# Replacements in a minibinder against an NADPH-dependent FMN reductase-like protein

The target is an NADPH-dependent FMN reductase-like domain-containing protein from the Terrabacteria group.

Target sequence: MKVLGIMGSPRIKGNTDLLLDEALRGAKERGAEVEKIIVDKLNIGPCKEYYACLKDGNCIIRDEMDGIYPKILGADAVILATPIFFYTVSAQVMTLISRCQALWARKYHLKNLDIPVKKGAFIAVGATRGAKLFDGPKLTARYFFKAINADYSDELLVRGVDQRGEIKEHPAALTGAYELGKRLVSG

Starting binder: GNEEHEKEIKELKEIVQMLQWMISFLEYMLANSNLSEAEYKEIKEEAEELKALLALEQAALEEAKAQ

The two are predicted to dock like this:
Amino acid sequence: MKVLGIMGSPRIKGNTDLLLDEALRGAKERGAEVEKIIVDKLNIGPCKEYYACLKDGNCIIRDEMDGIYPKILGADAVILATPIFFYTVSAQVMTLISRCQALWARKYHLKNLDIPVKKGAFIAVGATRGAKLFDGPKLTARYFFKAINADYSDELLVRGVDQRGEIKEHPAALTGAYELGKRLVSG
Amino acid sequence: GNEEHEKEIKELKEIVQMLQWMISFLEYMLANSNLSEAEYKEIKEEAEELKALLALEQAALEEAKAQ
């Protein structure tokens, strides 16, 4: 079983990264093969109104996203982990999500259903404590999971955490991330 | 500072633009793809939810520009 973690923060070993690493550790302890993509290290551009993907389900933009599509398609579970920026994910994470337009085209326009079913989990970290903090991020995550044919079945939503490494003062959240990773690898 | 504020505005502009492109693509499929009734409802709901998110992000962008 392969679990792909998508690390959406520019802060290596920041709060988001630490939570994702715990989830991947939990999955690995259940026998999964794990891989992490650090979105901020990718040289990728956003999808624009090209619509070339409607012809054959492939994006016309040639960049490092070419290496990402096979990893998504080959995964049995995908964890999207991201900080919140205003009402949704960061622009760099949104860039990756926007490039999944090609998979929307495969699924709904071309009716090519060779996108394997997988599990999807969302980890989000927000600095504020507002009741609606995660409404937009969850909508964006649902868009992403629908594109990749993932069942959005699990989440860890952490509010009130901002400073780099502050999540270490929240052991329940780190344990929750570890348990989330174990749940993705069910026998 | 002023550099951080400008980065914030730039990032909001990028998010707004990407949401606009994503919505436009979903609307294109609603008009031009051979969709079942269930598929049409699914895509329509995604488009409407993204439009609501876009409105929030546009408001945030305008507020940031006014500061």

All structures and binding outcomes here are computed predictions, with no measurements behind them.

## Variant 1: N34Y, E39D, L53S

There is reason to expect that N34Y, E39D and L53S make binding much weaker than in the starting binder, which remains the incumbent. Target K111 loses its backbone hydrogen bond with loop position 34 and its salt bridge with position 39, perhaps because aspartate is too short. In helix 2, S53 gives up leucine's contact with target Y87 and T88, touching L139 instead.

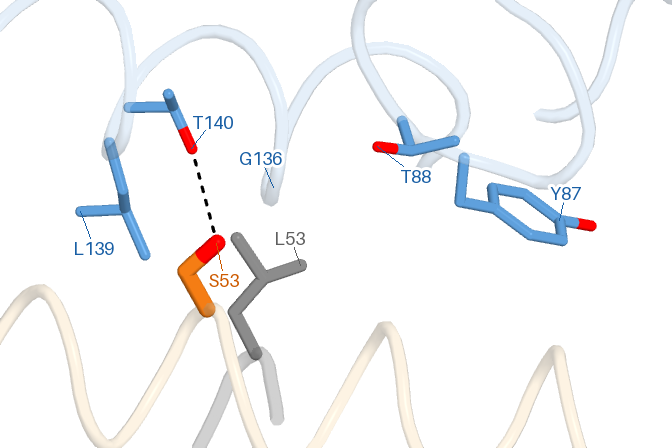
L53S near target Y87, T88 and L139, with the old side chain gray, the new one orange and target residues blue. These views use one predicted model apiece and draw its polar contacts as dashes; the description keeps to bonds found in a majority of the models.

## Variant 2: W21S, I43F

The predicted effect of W21S and I43F is to weaken binding, so neither is kept. In helix 1, W21 covers target P46, K48 and E49, whereas serine reaches only E49. F43 adds target W104 to the existing Y108 contact, but binder F25 loses target C53 and L54.

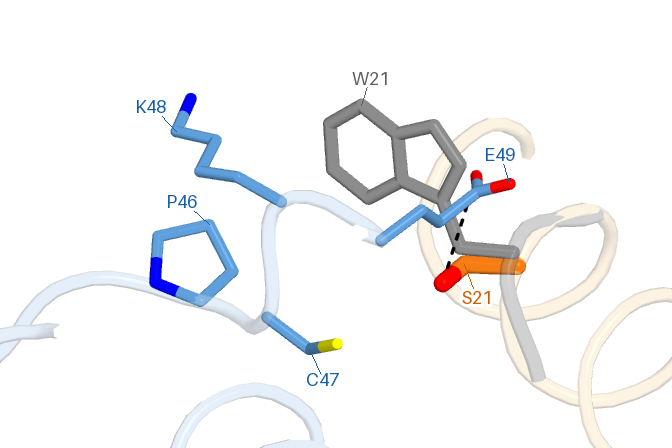
W21S beside target P46, C47, K48 and E49.

## Variant 3: E11F, M29F, S33T

Bearing E11F, M29F and S33T, the binder is predicted to bind far less strongly, and the incumbent stays. F11 spreads over more of the target but forfeits glutamate's hydrogen bond to the A91 backbone. F29 trades target W104 for L54, A105 and H109, while T33 preserves the H109 hydrogen bond. Neighboring binder residues I15 and M18 lose target A91, suggesting that the added bulk disturbs helix 1.

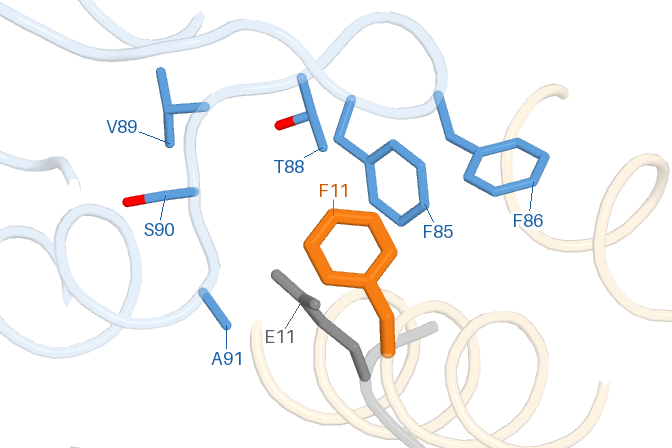
E11F among target F85, F86, T88, S90 and A91.

## Variant 4: E46M, L53Y, A60I

The binder with E46M, L53Y and A60I is predicted to outbind the incumbent and takes its place. M46 gives up a salt bridge with target K146 but adds R142 and Y143 to its contacts with W104 and K146, a surface that plausibly suits a flexible, nonpolar chain. Y53 hydrogen-bonds to target T88 and the Y87 backbone while resting against G136 and L139. I60 offers target F86 and Y87 more hydrocarbon than alanine does. Their individual contributions are unresolved.

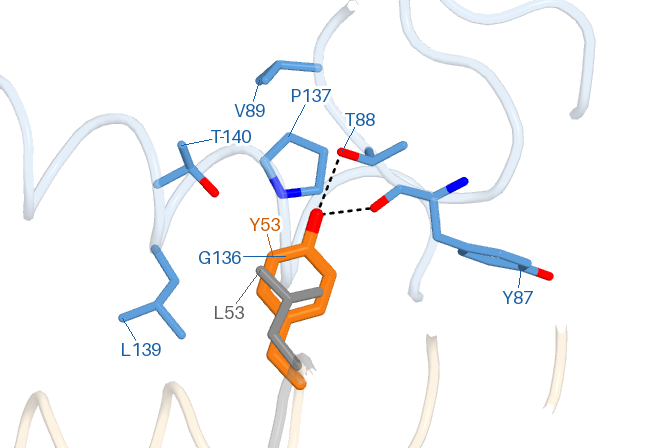
L53Y with target Y87, T88, G136 and L139.

## Variant 5: M18N, F25L, M29F

Basically, M18N, F25L and M29F leave predicted binding about where it is, and they are dropped. N18 loses target P46 and T95 but hydrogen-bonds to S98. Of phenylalanine's partners, L25 retains only target Q101 and W104. F29 extends from W104 to A105, Y108 and H109, possibly compensating.

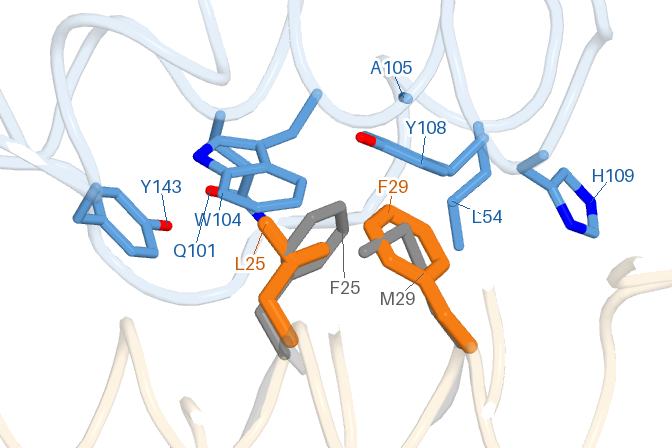
F25L and M29F near target Q101, W104, A105, Y108 and H109.

## Variant 6: S24A, F25W, Y53G

S24A, F25W and Y53G can be expected to make binding much weaker, leaving the incumbent in place. A24 loses serine's hydrogen bonds to target E49 and Y51, while W25 meets the same residues as phenylalanine. G53 has no lasting target contact, and glycine tends to destabilize helices, making it a plausible contributor.

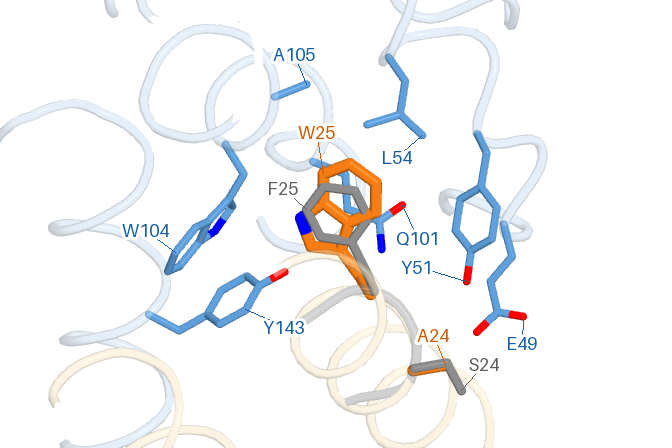
F25W and S24A near target E49, Y51, L54 and W104.

## Variant 7: E11I, M29L

What E11I and M29L do to predicted binding is leave it roughly as is, and neither is kept. Contact fades between binder position 11 and target A91, and between position 29 and target W104, suggesting that neither contact is essential.

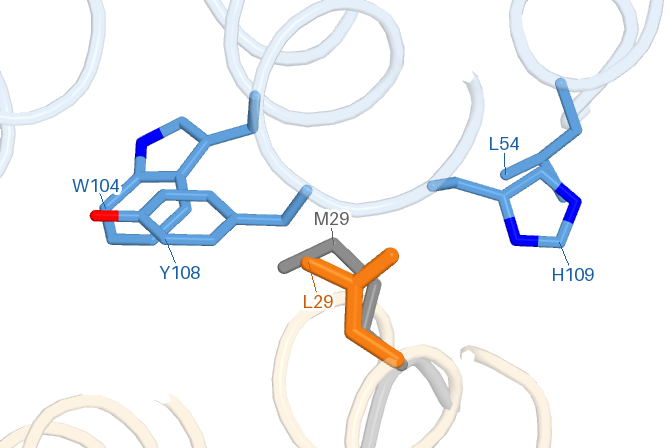
M29L beside target L54, W104, Y108 and H109.

## Variant 8: E42S, I43F

Bearing E42S and I43F, the binder has about the same predicted affinity, so the incumbent stands. S42 loses the salt bridge with target K146, while F43 reaches that lysine and keeps W104 and Y108. The bridge may be dispensable, or the ring may offset its loss.

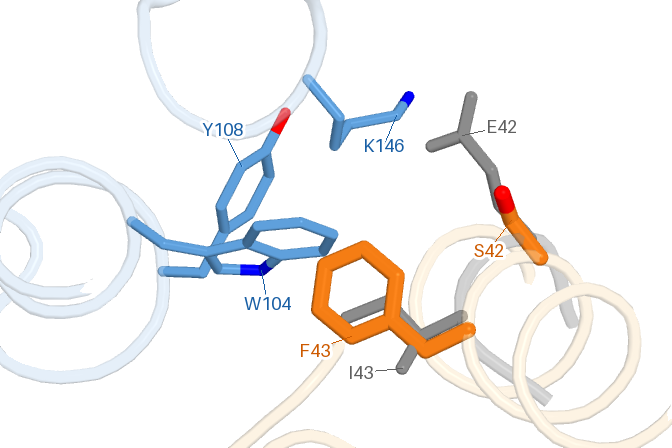
I43F and E42S with target W104, Y108 and K146.

## Variant 9: F25R, S33A, I43Y

The binder with F25R, S33A and I43Y falls far below the incumbent in predicted binding and is discarded. R25 keeps target Y51 and Q101 but loses L54, W104 and A105, a nonpolar patch that probably suits a charge poorly. A33 loses the hydrogen bond to target H109, though Y43 gains one to Y108.

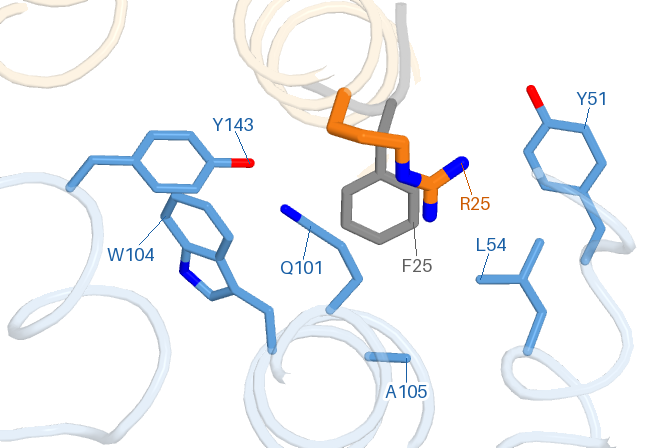
F25R among target Y51, L54, Q101, W104 and A105.

## Variant 10: F25M, Y28F

F25M and Y28F push predicted binding neither up nor down appreciably, and the incumbent holds. M25 touches only target L54 and Q101 but remains hydrophobic. F28 keeps target Y51 and L54, suggesting that the ring matters more than tyrosine's hydroxyl.

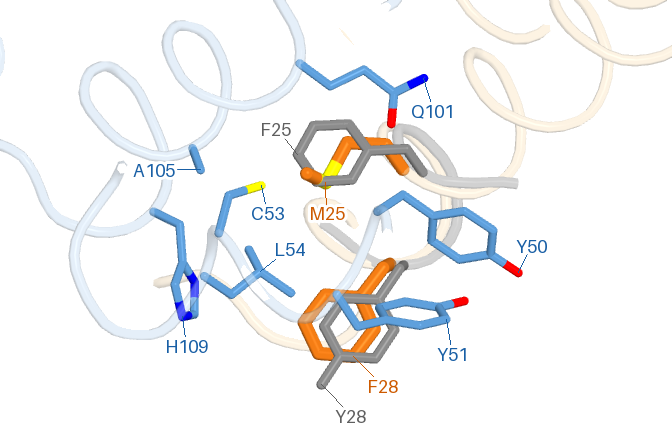
F25M and Y28F near target Y51, L54 and Q101.

## Variant 11: W21S, M29L

There is reason to expect that W21S and M29L strengthen binding, and this variant becomes the incumbent. S21 abandons target P46, C47 and K48 but hydrogen-bonds to E49, as binder S24 ceases to. L29 only grazes target W104, Y108 and H109, while binder F25 gains target C53. The contacts do not clearly explain the gain. Both replacements appear earlier without benefit, so context seems to matter.

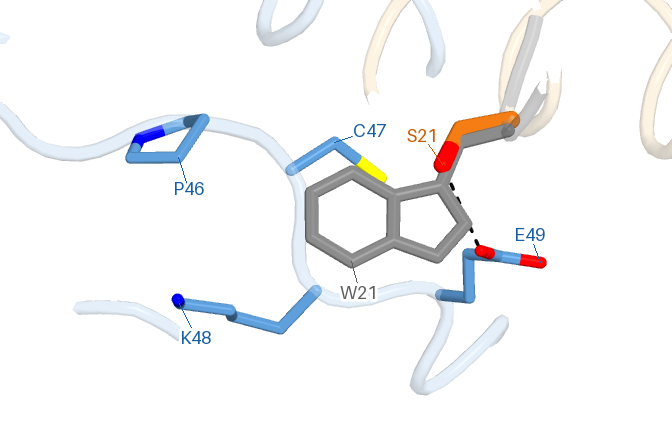
W21S alongside target P46, C47, K48 and E49.

## Variant 12: E8K, E14Q, L50F

E8K, E14Q and L50F leave modelled binding about as is and are not carried forward. K8 still meets target F86 despite the charge reversal, and Q14, like glutamate, hardly reaches target A91. F50 adds target Y143 to L139, but binder Y53 loses its hydrogen bond to the target Y87 backbone.

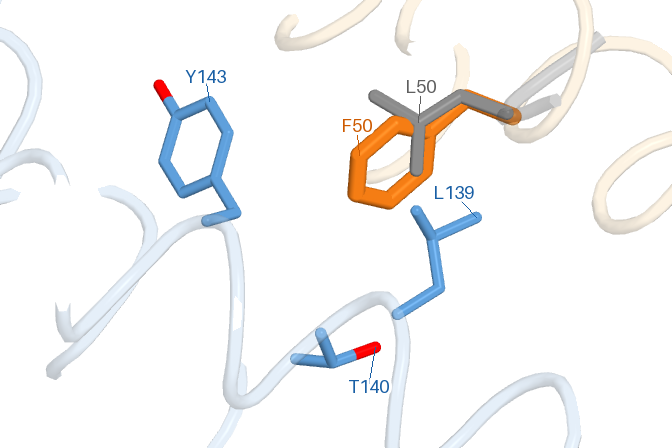
L50F against target L139, T140 and Y143.

## Variant 13: I15A, M46Y, Y53N

Bearing I15A, M46Y and Y53N, the binder is expected to bind far less strongly, and the incumbent remains. A15 largely withdraws from target T88, A91 and M94. Y46 keeps methionine's partners and adds target K146. N53 hydrogen-bonds to target T140 and the G136 backbone but loses Y87 and T88. Shrinking positions 15 and 53 probably leaves the interface underfilled.

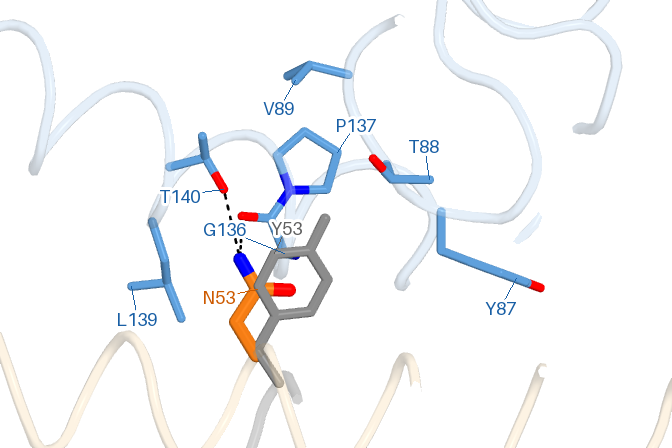
Y53N near target Y87, T88, G136, L139 and T140.

## Variant 14: F25Q, S33Q

The binder with F25Q and S33Q underperforms the incumbent in predicted binding and is set aside. Q33 preserves the hydrogen bond to target H109. Q25 keeps only target Q101 and W104, losing Y51, C53, L54 and A105. Leucine makes the same reduced contacts in variant 5 without an overall penalty, so polarity may be the problem.

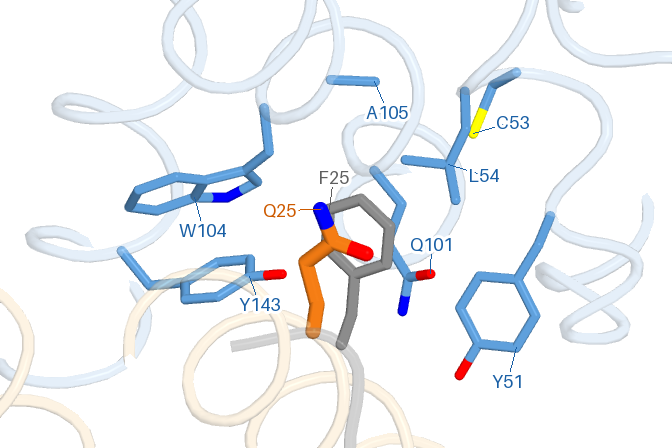
F25Q among target Y51, C53, L54, Q101 and W104.

## Variant 15: Y28Q, M46K, Y53E

Basically, Y28Q, M46K and Y53E push predicted binding downward, and none is kept. Q28 loses target L54. K46 loses target Y143 and brings positive charge beside R142 and K146, which may repel it. E53 hydrogen-bonds to target T140 but loses Y87, T88 and L139.

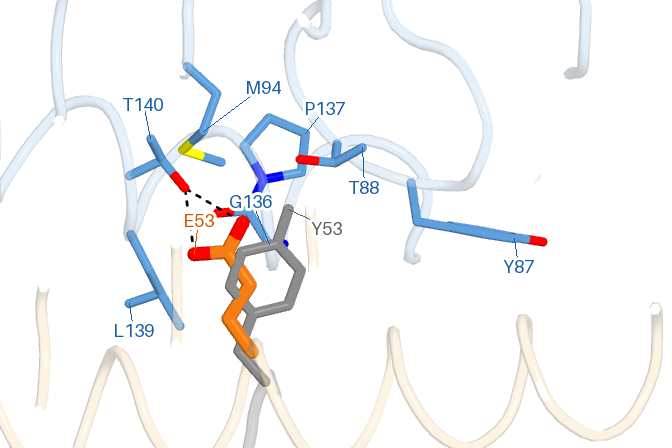
Y53E near target Y87, T88, G136 and T140.

## Variant 16: N32Y, E42Y, E57Y

N32Y, E42Y and E57Y can be expected to weaken binding, so the incumbent is unchanged. Y32, like asparagine, only brushes target H109. Y42 touches target K146 without the salt bridge. Y57 hydrogen-bonds to the target Y87 backbone, but binder Y53 loses its bond to target T88 and binder I60 loses Y87, suggesting crowding.

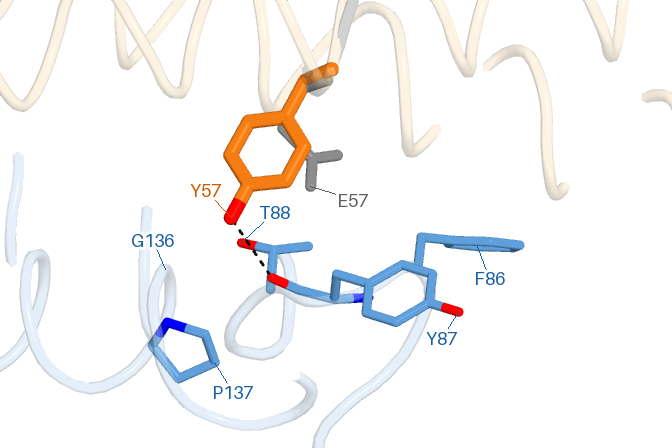
E57Y beside target F86, Y87 and T88.

## The final design

Variant 11 is the best overall, carrying W21S, M29L, E46M, L53Y and A60I. Its predicted binding is far better than the starting binder's, and its interface is modelled with confidence.

Final sequence: GNEEHEKEIKELKEIVQMLQSMISFLEYLLANSNLSEAEYKEIKEMAEELKAYLALEQAILEEAKAQ

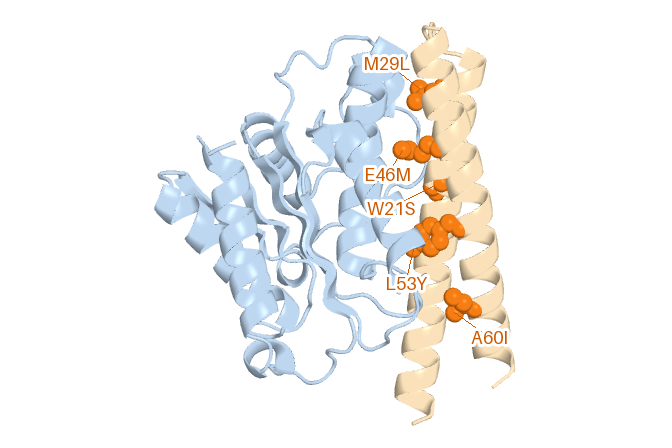
The whole final complex, with the target pale blue, the binder pale orange and side chains that differ from the start as orange spheres.

## What this target wants

The predictions favor two helices with largely hydrophobic binding faces, though every inference comes from grouped replacements. On helix 1, binder I15, M18, L19 and M22 gather around target M94. Position 25 favors a nonpolar side chain near target L54 and W104: phenylalanine is retained, and leucine and methionine appear tolerated. A ring at 28 covers target Y51 and L54, while S21 with L29 is the favored pairing nearby.

On helix 2, the predictions favor methionine at 46 against target W104, R142 and Y143, tyrosine at 53 bridging target Y87 and T88 to G136 and L139, and isoleucine at 60 against target F86 and Y87. Polar links from binder S33 to target H109, N34 and E39 to K111, and E49 to R142 persist.

Every variant with a small or nonaromatic polar residue at 53, or with arginine or glutamine at 25, has weaker predicted binding. Alanine at 15, lysine at 46 and added rings at 11 or 57 also warrant caution, since they appear only in variants predicted to bind less well.